User: The target is a peptidyl-prolyl cis-trans isomerase from Methylococcales: MKLTQKLTSFLKILFLGITMSSSANATTADENKTAGATFLAENGKKTGIVTTASGLQYEVLTQGKGAKHPSATDSVEVNYAGTTLDGKEFDSSYKRGESISFPLNGVIKGWTEGVQLMTEGAKYRFYIPSELAYGERGAGPDIAANAALIFDVELIKIK

The starting antibody Fv, numbered sequentially along each chain, is: VH: QVQLVQSGAEVKKPGASVKVSCKASGYTFTKHFIHWVRQAPGQRLEWMGWINPSDGVTRYSQKFQDRVTITRDTSTTTAYMELSSLRSEDTAVYYCALLAFNDIGEVPVIWGQGTMVTVSS VL: DIVMTQSPDSLAVSLGERATINCKSSQSLFSPLLGVNRLAWYQQKPGQPPNLLIYWGSTRASGVPDRFSGSGSGTDFTLTISSLQAEDVAVYYCHQFHDGSYTFGGGTKVEIK

Modelled complex:
């Protein structure tokens, strides 16, 4: 079964016996990839932005305490807010009034790498290339194919 | 181990207020939100609101926001729900609950025993 | 607040047969971060508080029999009881915890036919 009937059925494409849906999605995905690469290239030049070997970028908003970092196999408790590059927030634990806990190796690659850089009490802003996020598939209605993402992450506790 | 123990049944007249208590034990009181949920006889569950015990921040459902006040006392590890301007349709069992679904590997979902509030003329 | 709509309101099923309960939300409950849906199912028997069956759309709570399963994604969810037992007579509620409003569906009463 095709599990992904693309959102192409929501595109108002008029055609004469020809579907344009797949072509429009591929074009939009290519545009998102280019927009993400352009953004990250410019963002990486800014003072205070660190680029890791994977291409993940981050900024320290609040220093944490101590020297202990979570490992990929630890569970962590965080608050977070995620936005697309245009500033639209697609998820926030702050709006729910409740932190979350999860095994760090069970999330997108950018989080798995990035949160390991933090200590308890830290707050980082991550700028995540789509390859370290949801890639070509995107995620649900809010995260398009090849979207780069911005996450603020506050590490509350290493479990 | 983890327990939420509520105050006893109440009978009220229309126009009065009721304040139900919820004593928490067996965990760190400030770690989890306390929710209030009611159920009129034969009716659906209705979420009323929550409180974060660490800072006292609340959120109320749109239906109840004008009449409900949720508070807590960290020294006694007790949450309170007060519903004002009571009507006969407020006759219900009122529950406090932990609804901590976002903790992976631990999901403390615990309900109090319920408090029957009867509003009659 | 996210509106949760259950169907049917009541359901009569013969012992050993399949019971299916549907729940629809007014918004997507999908968490991209966790890869799960922020939806739970409760069972409630007369005179008792609700008892958690399923959370994150499809994860069975500890101690819940295998005949209970949750499925669906986004806005459309299903609770299935694969072989109804006498002790399964109850009201079942879907419940969302996606947007901080923690609302419930209207409930589905399940009875033995």
């Amino acid at each position: 079964m095709k599990l992904t009937q693309k959102l192409t059925s929501f595109l108002k494409i008029l055609f004469l016996g020809i579907t344009m849906s797949s072509s429009a999605n591929a074009t939009t995905a290519d545009e998102n990839k280019t927009a993400g690469a352009t953004f990250l290239a410019e963002n990486g030049k800014k003072t205070g932005i660190v680029t890791t070997a994977s291409g993940l970028q981050y900024e320290v908003l609040t220093q944490g305490k101590g020297a202990k970092h979570p490992s990929a196999t630890d569970s962590v408790e965080v608050n977070y807010a995620g936005t697309t590059l245009d500033g639209k927030e697609f998820d926030s634990s702050y709006k729910r009034g409740e932190s979350i806990s999860f095994p760090l190796n069970g999330v997108i690659k950018g989080w798995t790498e990035g949160v390991q850089l933090m200590t308890e009490g830290a707050k980082y802003r991550f700028y995540i290339p789509s390859e370290l996020a949801y890639g070509e598939r995107g995620a649900g209605p809010d995260i398009a194919a090849n979207a780069a993402l911005i996450f603020d992450v506050e590490l509350i506790k290493i479990k | 181990q983890v327990q939420l123990v509520q105050s006893g049944a109440e009978v009220k007249k229309p126009g009065a207020s009721v304040k139900v208590s919820c004593k928490a034990s067996g965990y760190t009181f400030t770690k989890h939100f306390i929710h209030w949920v009611r159920q009129a006889p034969g009716q659906r569950l209705e979420w009323m609101g929550w409180i974060n015990p660490s800072d006292g921040v609340t959120r109320y459902s749109q239906k109840f926001q004008d009449r409900v006040t949720i508070t807590r006392d960290t020294s006694t590890t007790t949450a309170y729900m007060e519903l004002s301007s009571l009507r006969s349709e407020d006759t219900a069992v009122y529950y406090c609950a932990l609804l901590a679904f976002n903790d992976i590997g631990e999901v403390p979902v615990i309900w109090g025993q319920g408090t029957m509030v009867t509003v009659s003329s | 607040d996210i509106v949760m709509t259950q169907s049917p309101d009541s359901l009569a099923v013969s012992l050993g047969e399949r019971a299916t309960i549907n729940c629809k939300s007014s918004q997507s409950l999908f968490s991209p971060l966790l890869g799960v849906n922020r939806l739970a199912w409760y069972q409630q028997k007369p005179g008792q508080p609700p008892n958690l069956l399923i959370y994150w759309g499809s994860t069975r709570a500890s101690g819940v029999p295998d005949r209970f399963s949750g499925s669906g994604s986004g806005t459309d969810f299903t609770l299935t009881i694969s072989s109804l037992q006498a002790e399964d007579v109850a009201v079942y509620y879907c419940h969302q915890f996606h947007d901080g409003s923690y609302t419930f569906g209207g409930g589905t009463k399940v009875e033995i036919k």

Model: All structures and binding effects here are computed predictions, not laboratory measurements.

User: What does heavy-chain E106P + light-chain H98F do?

Model: Heavy-chain Glu106 has no steady target contact, and light-chain His98 only grazes target Arg96. The pair is predicted to improve binding and becomes the working design. Pro106 makes no steady contact either, while Phe98 rests against target Asp91 and hydrogen-bonds through its backbone to Arg96. Elsewhere in the light chain, Phe30 gains contact with target Ala139 and Gly140, Ser31 gains a hydrogen bond to target Asp91, and Arg38 loses one to target Tyr80. The loops may sit better, but neither mutation can be credited alone.

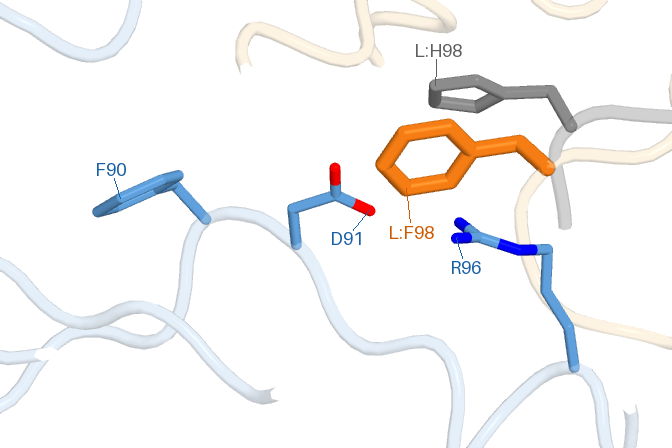
Light-chain H98F, with the old side chain gray, the new one orange, and target Phe90, Asp91 and Arg96 blue. Dashes in these pictures mark polar contacts in a single prediction; the description keeps to bonds found in a majority of the models.

User: What about light-chain L33W?

Model: Leu33, in CDR-L1, nestles among target Tyr80, Ile100, Phe102, Val107 and Trp111. The mutant is a far poorer predicted binder and is dropped. No reliable bound structure emerges, but tryptophan is probably too large for this hydrophobic pocket.

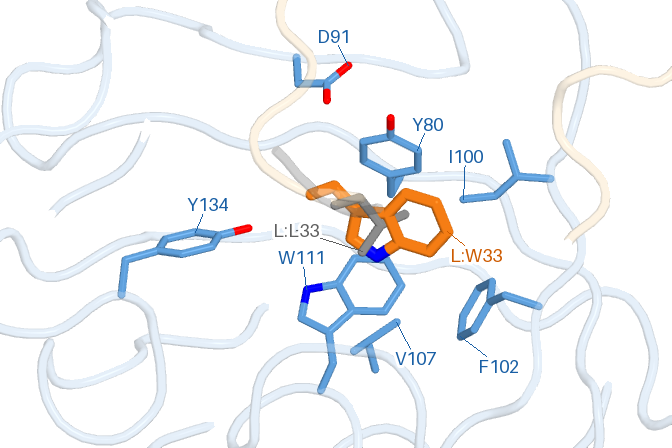
Light-chain L33W with target residues including Tyr80, Phe102 and Trp111.

User: And light-chain F30V + F98E?

Model: Phe30 lies against target Ala139 and Gly140, and Phe98 contacts target Asp91 and Arg96. Together the mutations are predicted to impair binding severely, so both phenylalanines stay. The mutant cannot be placed confidently. Valine may cover too little surface, or glutamate may repel Asp91, but their effects cannot be separated.

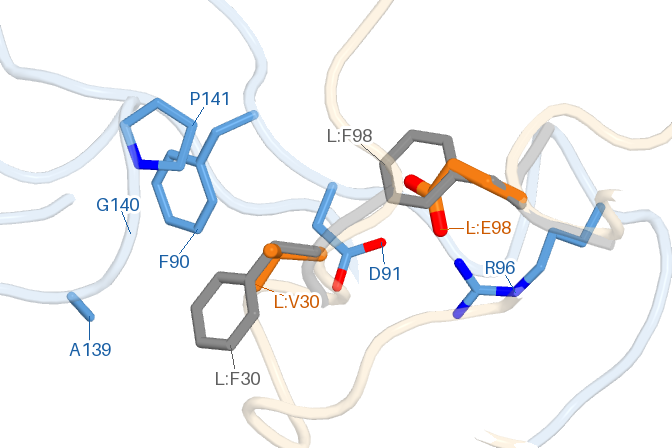
Light-chain F30V + F98E laid onto the working design's pose, near target Asp91, Arg96, Ala139 and Gly140.

User: How does light-chain S31F + L33E fare?

Model: Ser31 hydrogen-bonds to target Tyr80 and Asp91, and Leu33 fills the hydrophobic pocket. This is a much poorer predicted binder, and it is set aside. Its position on the target is uncertain. Losing the serine hydroxyl could be responsible, as could burying a charge among nonpolar side chains.

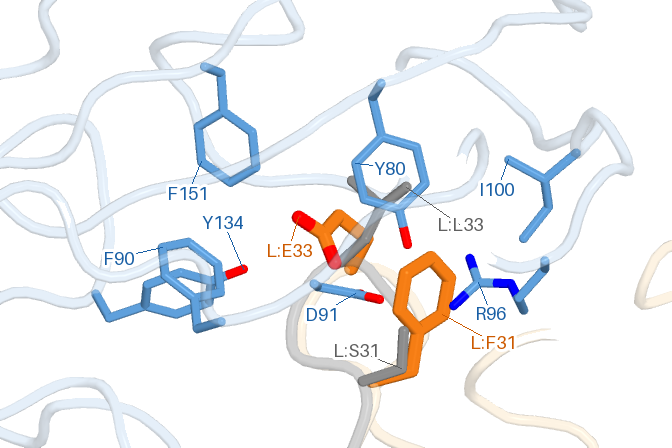
Light-chain S31F + L33E laid onto the working design's pose, near target Tyr80, Asp91 and Ile100.

User: What happens with light-chain S31R?

Model: This replaces only the serine that bonds to target Tyr80 and Asp91. It is predicted to impair binding greatly, so Ser31 remains. There is no dependable complex to inspect. Although arginine could in principle pair with aspartate, the site probably has room only for a small side chain.

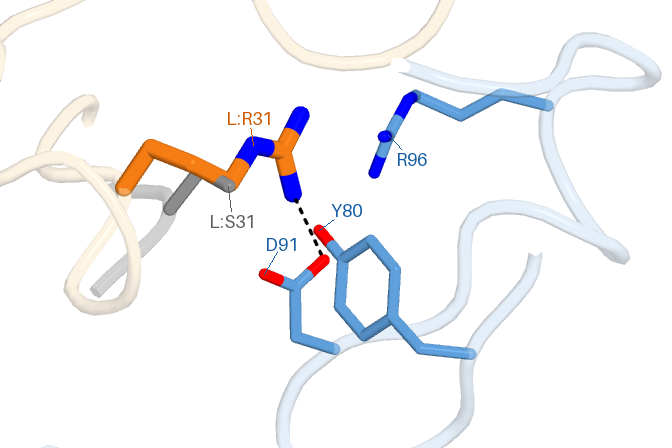
Light-chain S31R with target Tyr80, Asp91 and Arg96.

User: And light-chain F30Y?

Model: Phe30 covers target Ala139 and Gly140. Predicted binding is about the same, and the working design keeps phenylalanine. Tyrosine touches the same two residues, suggesting that the ring does the work on this target loop and the hydroxyl adds little.

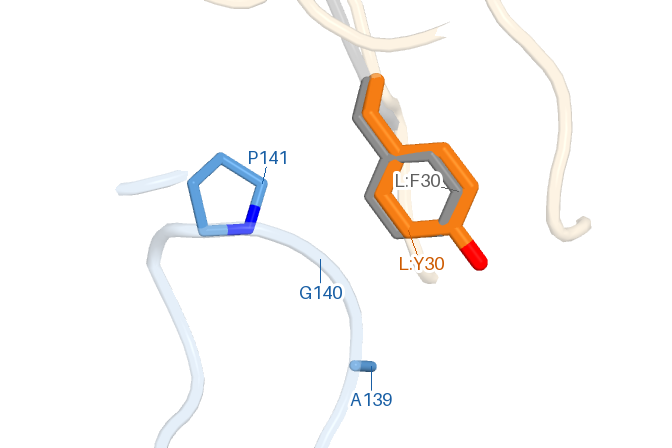
Light-chain F30Y with target Ala139, Gly140 and Pro141.

User: What does heavy-chain F33N do?

Model: Phe33, in CDR-H1, leans on target Gly97 and Glu98. The mutant is a far better predicted binder and takes over as the working design. Asn33 hydrogen-bonds to the backbone of Gly97. Glycine leaves its backbone accessible, so a compact amide likely suits this loop better than a bulky nonpolar ring.

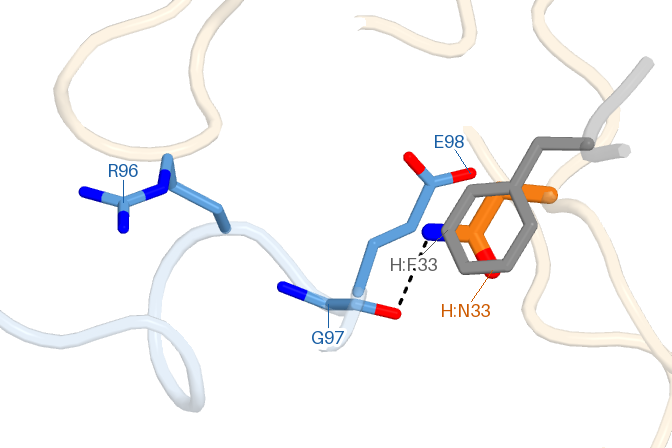
Heavy-chain F33N with target Arg96, Gly97 and Glu98.

User: How about light-chain L33F?

Model: Leu33 still sits among target Tyr80, Ile100, Phe102, Val107 and Trp111. Phenylalanine is predicted to impair binding, so leucine stays. The ring meets the same residues, and heavy-chain Trp50 and light-chain Tyr102 even gain hydrogen bonds to the backbone of target Arg96. These contacts do not explain the loss, though the tryptophan result also suggests that aromatic bulk fits poorly here.

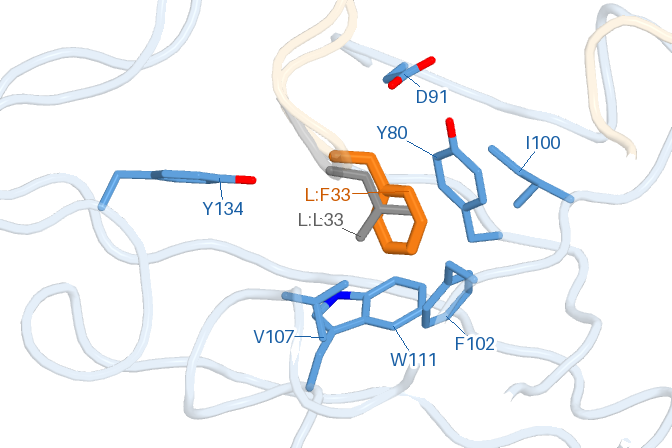
Light-chain L33F with target residues including Tyr80, Val107 and Trp111.

User: What comes of light-chain D99I?

Model: Asp99, in CDR-L3, only brushes target Lys95 and Arg96. The mutation is predicted to impair binding sharply and is not kept. No trustworthy pose results, and such faint contacts do not account for the drop. Aspartate may offer longer-range attraction to those positive residues, or help shape its own loop.

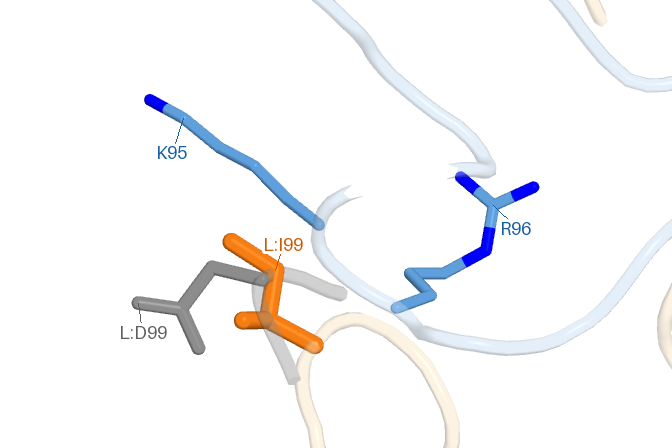
Light-chain D99I with target Lys95 and Arg96.

User: And heavy-chain N33R?

Model: Asn33 hydrogen-bonds to the backbone of target Gly97. Arginine makes a poorer predicted binder, so asparagine is retained. Arg33 keeps that bond and touches target Glu98, while light-chain Ser28 loses contact with target Pro141. The bond alone seems insufficient, and the longer side chain may shift how the antibody sits.

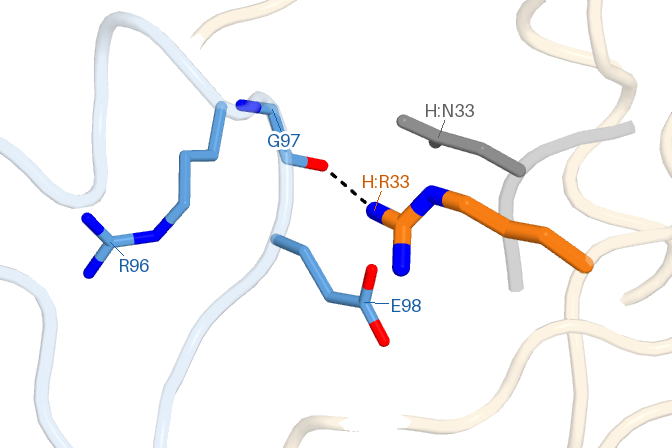
Heavy-chain N33R with target Arg96, Gly97 and Glu98.

User: What about light-chain F30Y + Y102F?

Model: Phe30 rests on target Ala139 and Gly140, while Tyr102 skims target Arg96 and Glu98. Predicted binding is essentially unchanged, and neither mutation is adopted. Tyr30 preserves the ring's contacts, and light-chain Phe102 still just reaches Arg96. Neither hydroxyl appears decisive in this design.

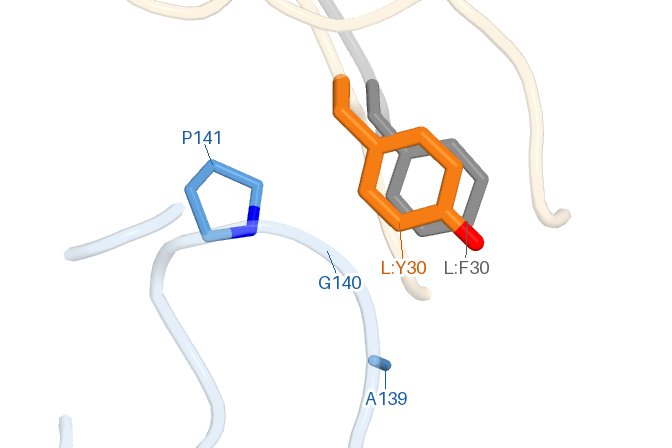
Light-chain F30Y beside target Ala139, Gly140 and Pro141.

User: How does light-chain G35E fare?

Model: Gly35, in CDR-L1, has no lasting contact with the target. Glutamate is predicted to improve binding and joins the working design. It lies against target Tyr134 and forms a salt bridge with target Arg137. Heavy-chain Asn102 also gains contact with target Ser99, and light-chain Tyr102 hydrogen-bonds to the backbone of target Arg96. The likely benefit is reaching a complementary charge that glycine cannot use.

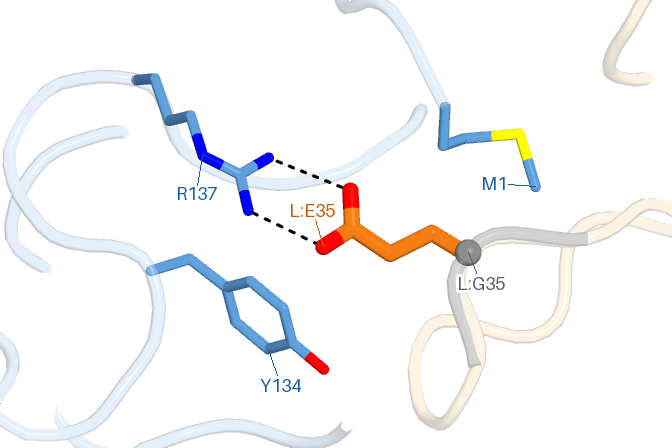
Light-chain G35E with target Met1, Tyr134 and Arg137.

User: What does light-chain R38F do?

Model: Arg38 presses against target Arg96, placing two positive charges close together. The mutant is a poorer predicted binder, so arginine stays. Phe38 still contacts Arg96, and the light-chain Leu33 backbone gains a hydrogen bond to target Tyr134. However, light-chain Ser31 loses its bond to target Tyr80, light-chain Pro32 parts from target Asp91, and heavy-chain Asn102 parts from target Ser99. These disturbances may outweigh any relief from repulsion.

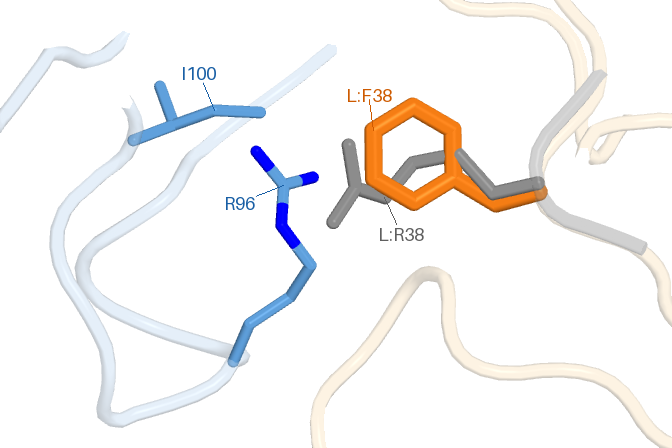
Light-chain R38F with target Arg96 and Ile100.

User: And heavy-chain V57D?

Model: Val57, in CDR-H2, makes no consistent target contact. Predicted binding stays about level, so valine remains. Aspartate does not engage the target either, which probably explains the indifference. Heavy-chain Asn102 loses contact with target Ser99 at no evident cost.

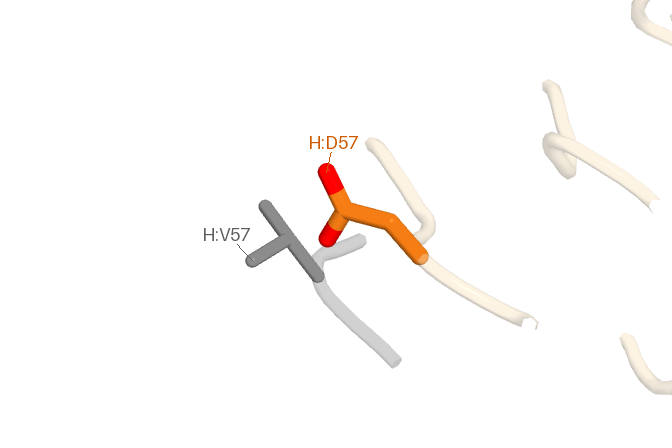
Heavy-chain V57D, with no target residue close enough to draw.

User: Which design is best overall?

Model: The working design with heavy-chain F33N + E106P and light-chain G35E + H98F. It is a far better predicted binder than the start, and its interface is modelled confidently.

Its sequence is: VH: QVQLVQSGAEVKKPGASVKVSCKASGYTFTKHNIHWVRQAPGQRLEWMGWINPSDGVTRYSQKFQDRVTITRDTSTTTAYMELSSLRSEDTAVYYCALLAFNDIGPVPVIWGQGTMVTVSS VL: DIVMTQSPDSLAVSLGERATINCKSSQSLFSPLLEVNRLAWYQQKPGQPPNLLIYWGSTRASGVPDRFSGSGSGTDFTLTISSLQAEDVAVYYCHQFFDGSYTFGGGTKVEIK

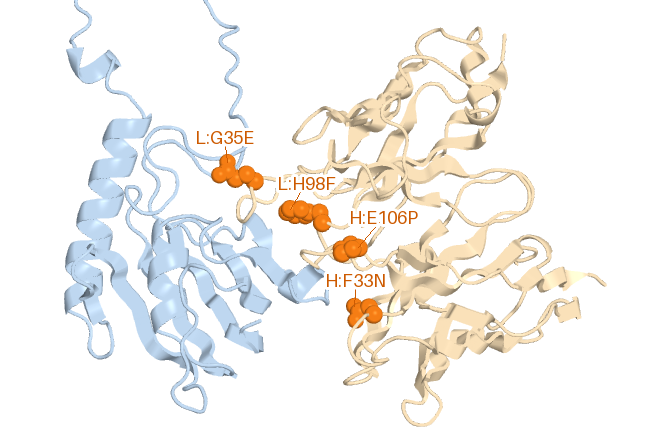
The final complex, with the target pale blue, the antibody pale orange, and side chains that differ from the start as orange spheres.

User: What does this target want from a binder?

Model: The predictions favor an interface built around light-chain CDR-L1. That means leucine at 33 for the pocket lined by target Tyr80, Phe102, Val107 and Trp111, and a small serine at 31 bonding to target Tyr80 and Asp91. Position 30 accepts phenylalanine or tyrosine over target Ala139 and Gly140, and glutamate at 35 complements target Arg137.

Around target Lys95 to Glu98, they favor a short polar asparagine at heavy-chain 33, along with light-chain Arg38 and Asp99. Light-chain Phe98 and heavy-chain Pro106 are supported only as a pair. Heavy-chain Asn102 and Ile104 lie along target Glu98 to Phe102, and heavy-chain Asp103 pairs with target Lys159, though no mutant tests these positions.

The predictions argue against aromatic bulk at light-chain 33, large side chains at light-chain 31, and phenylalanine or arginine in place of heavy-chain Asn33. They also discourage swapping light-chain Arg38 or Asp99 for a hydrophobic residue merely because its contacts look repulsive or faint.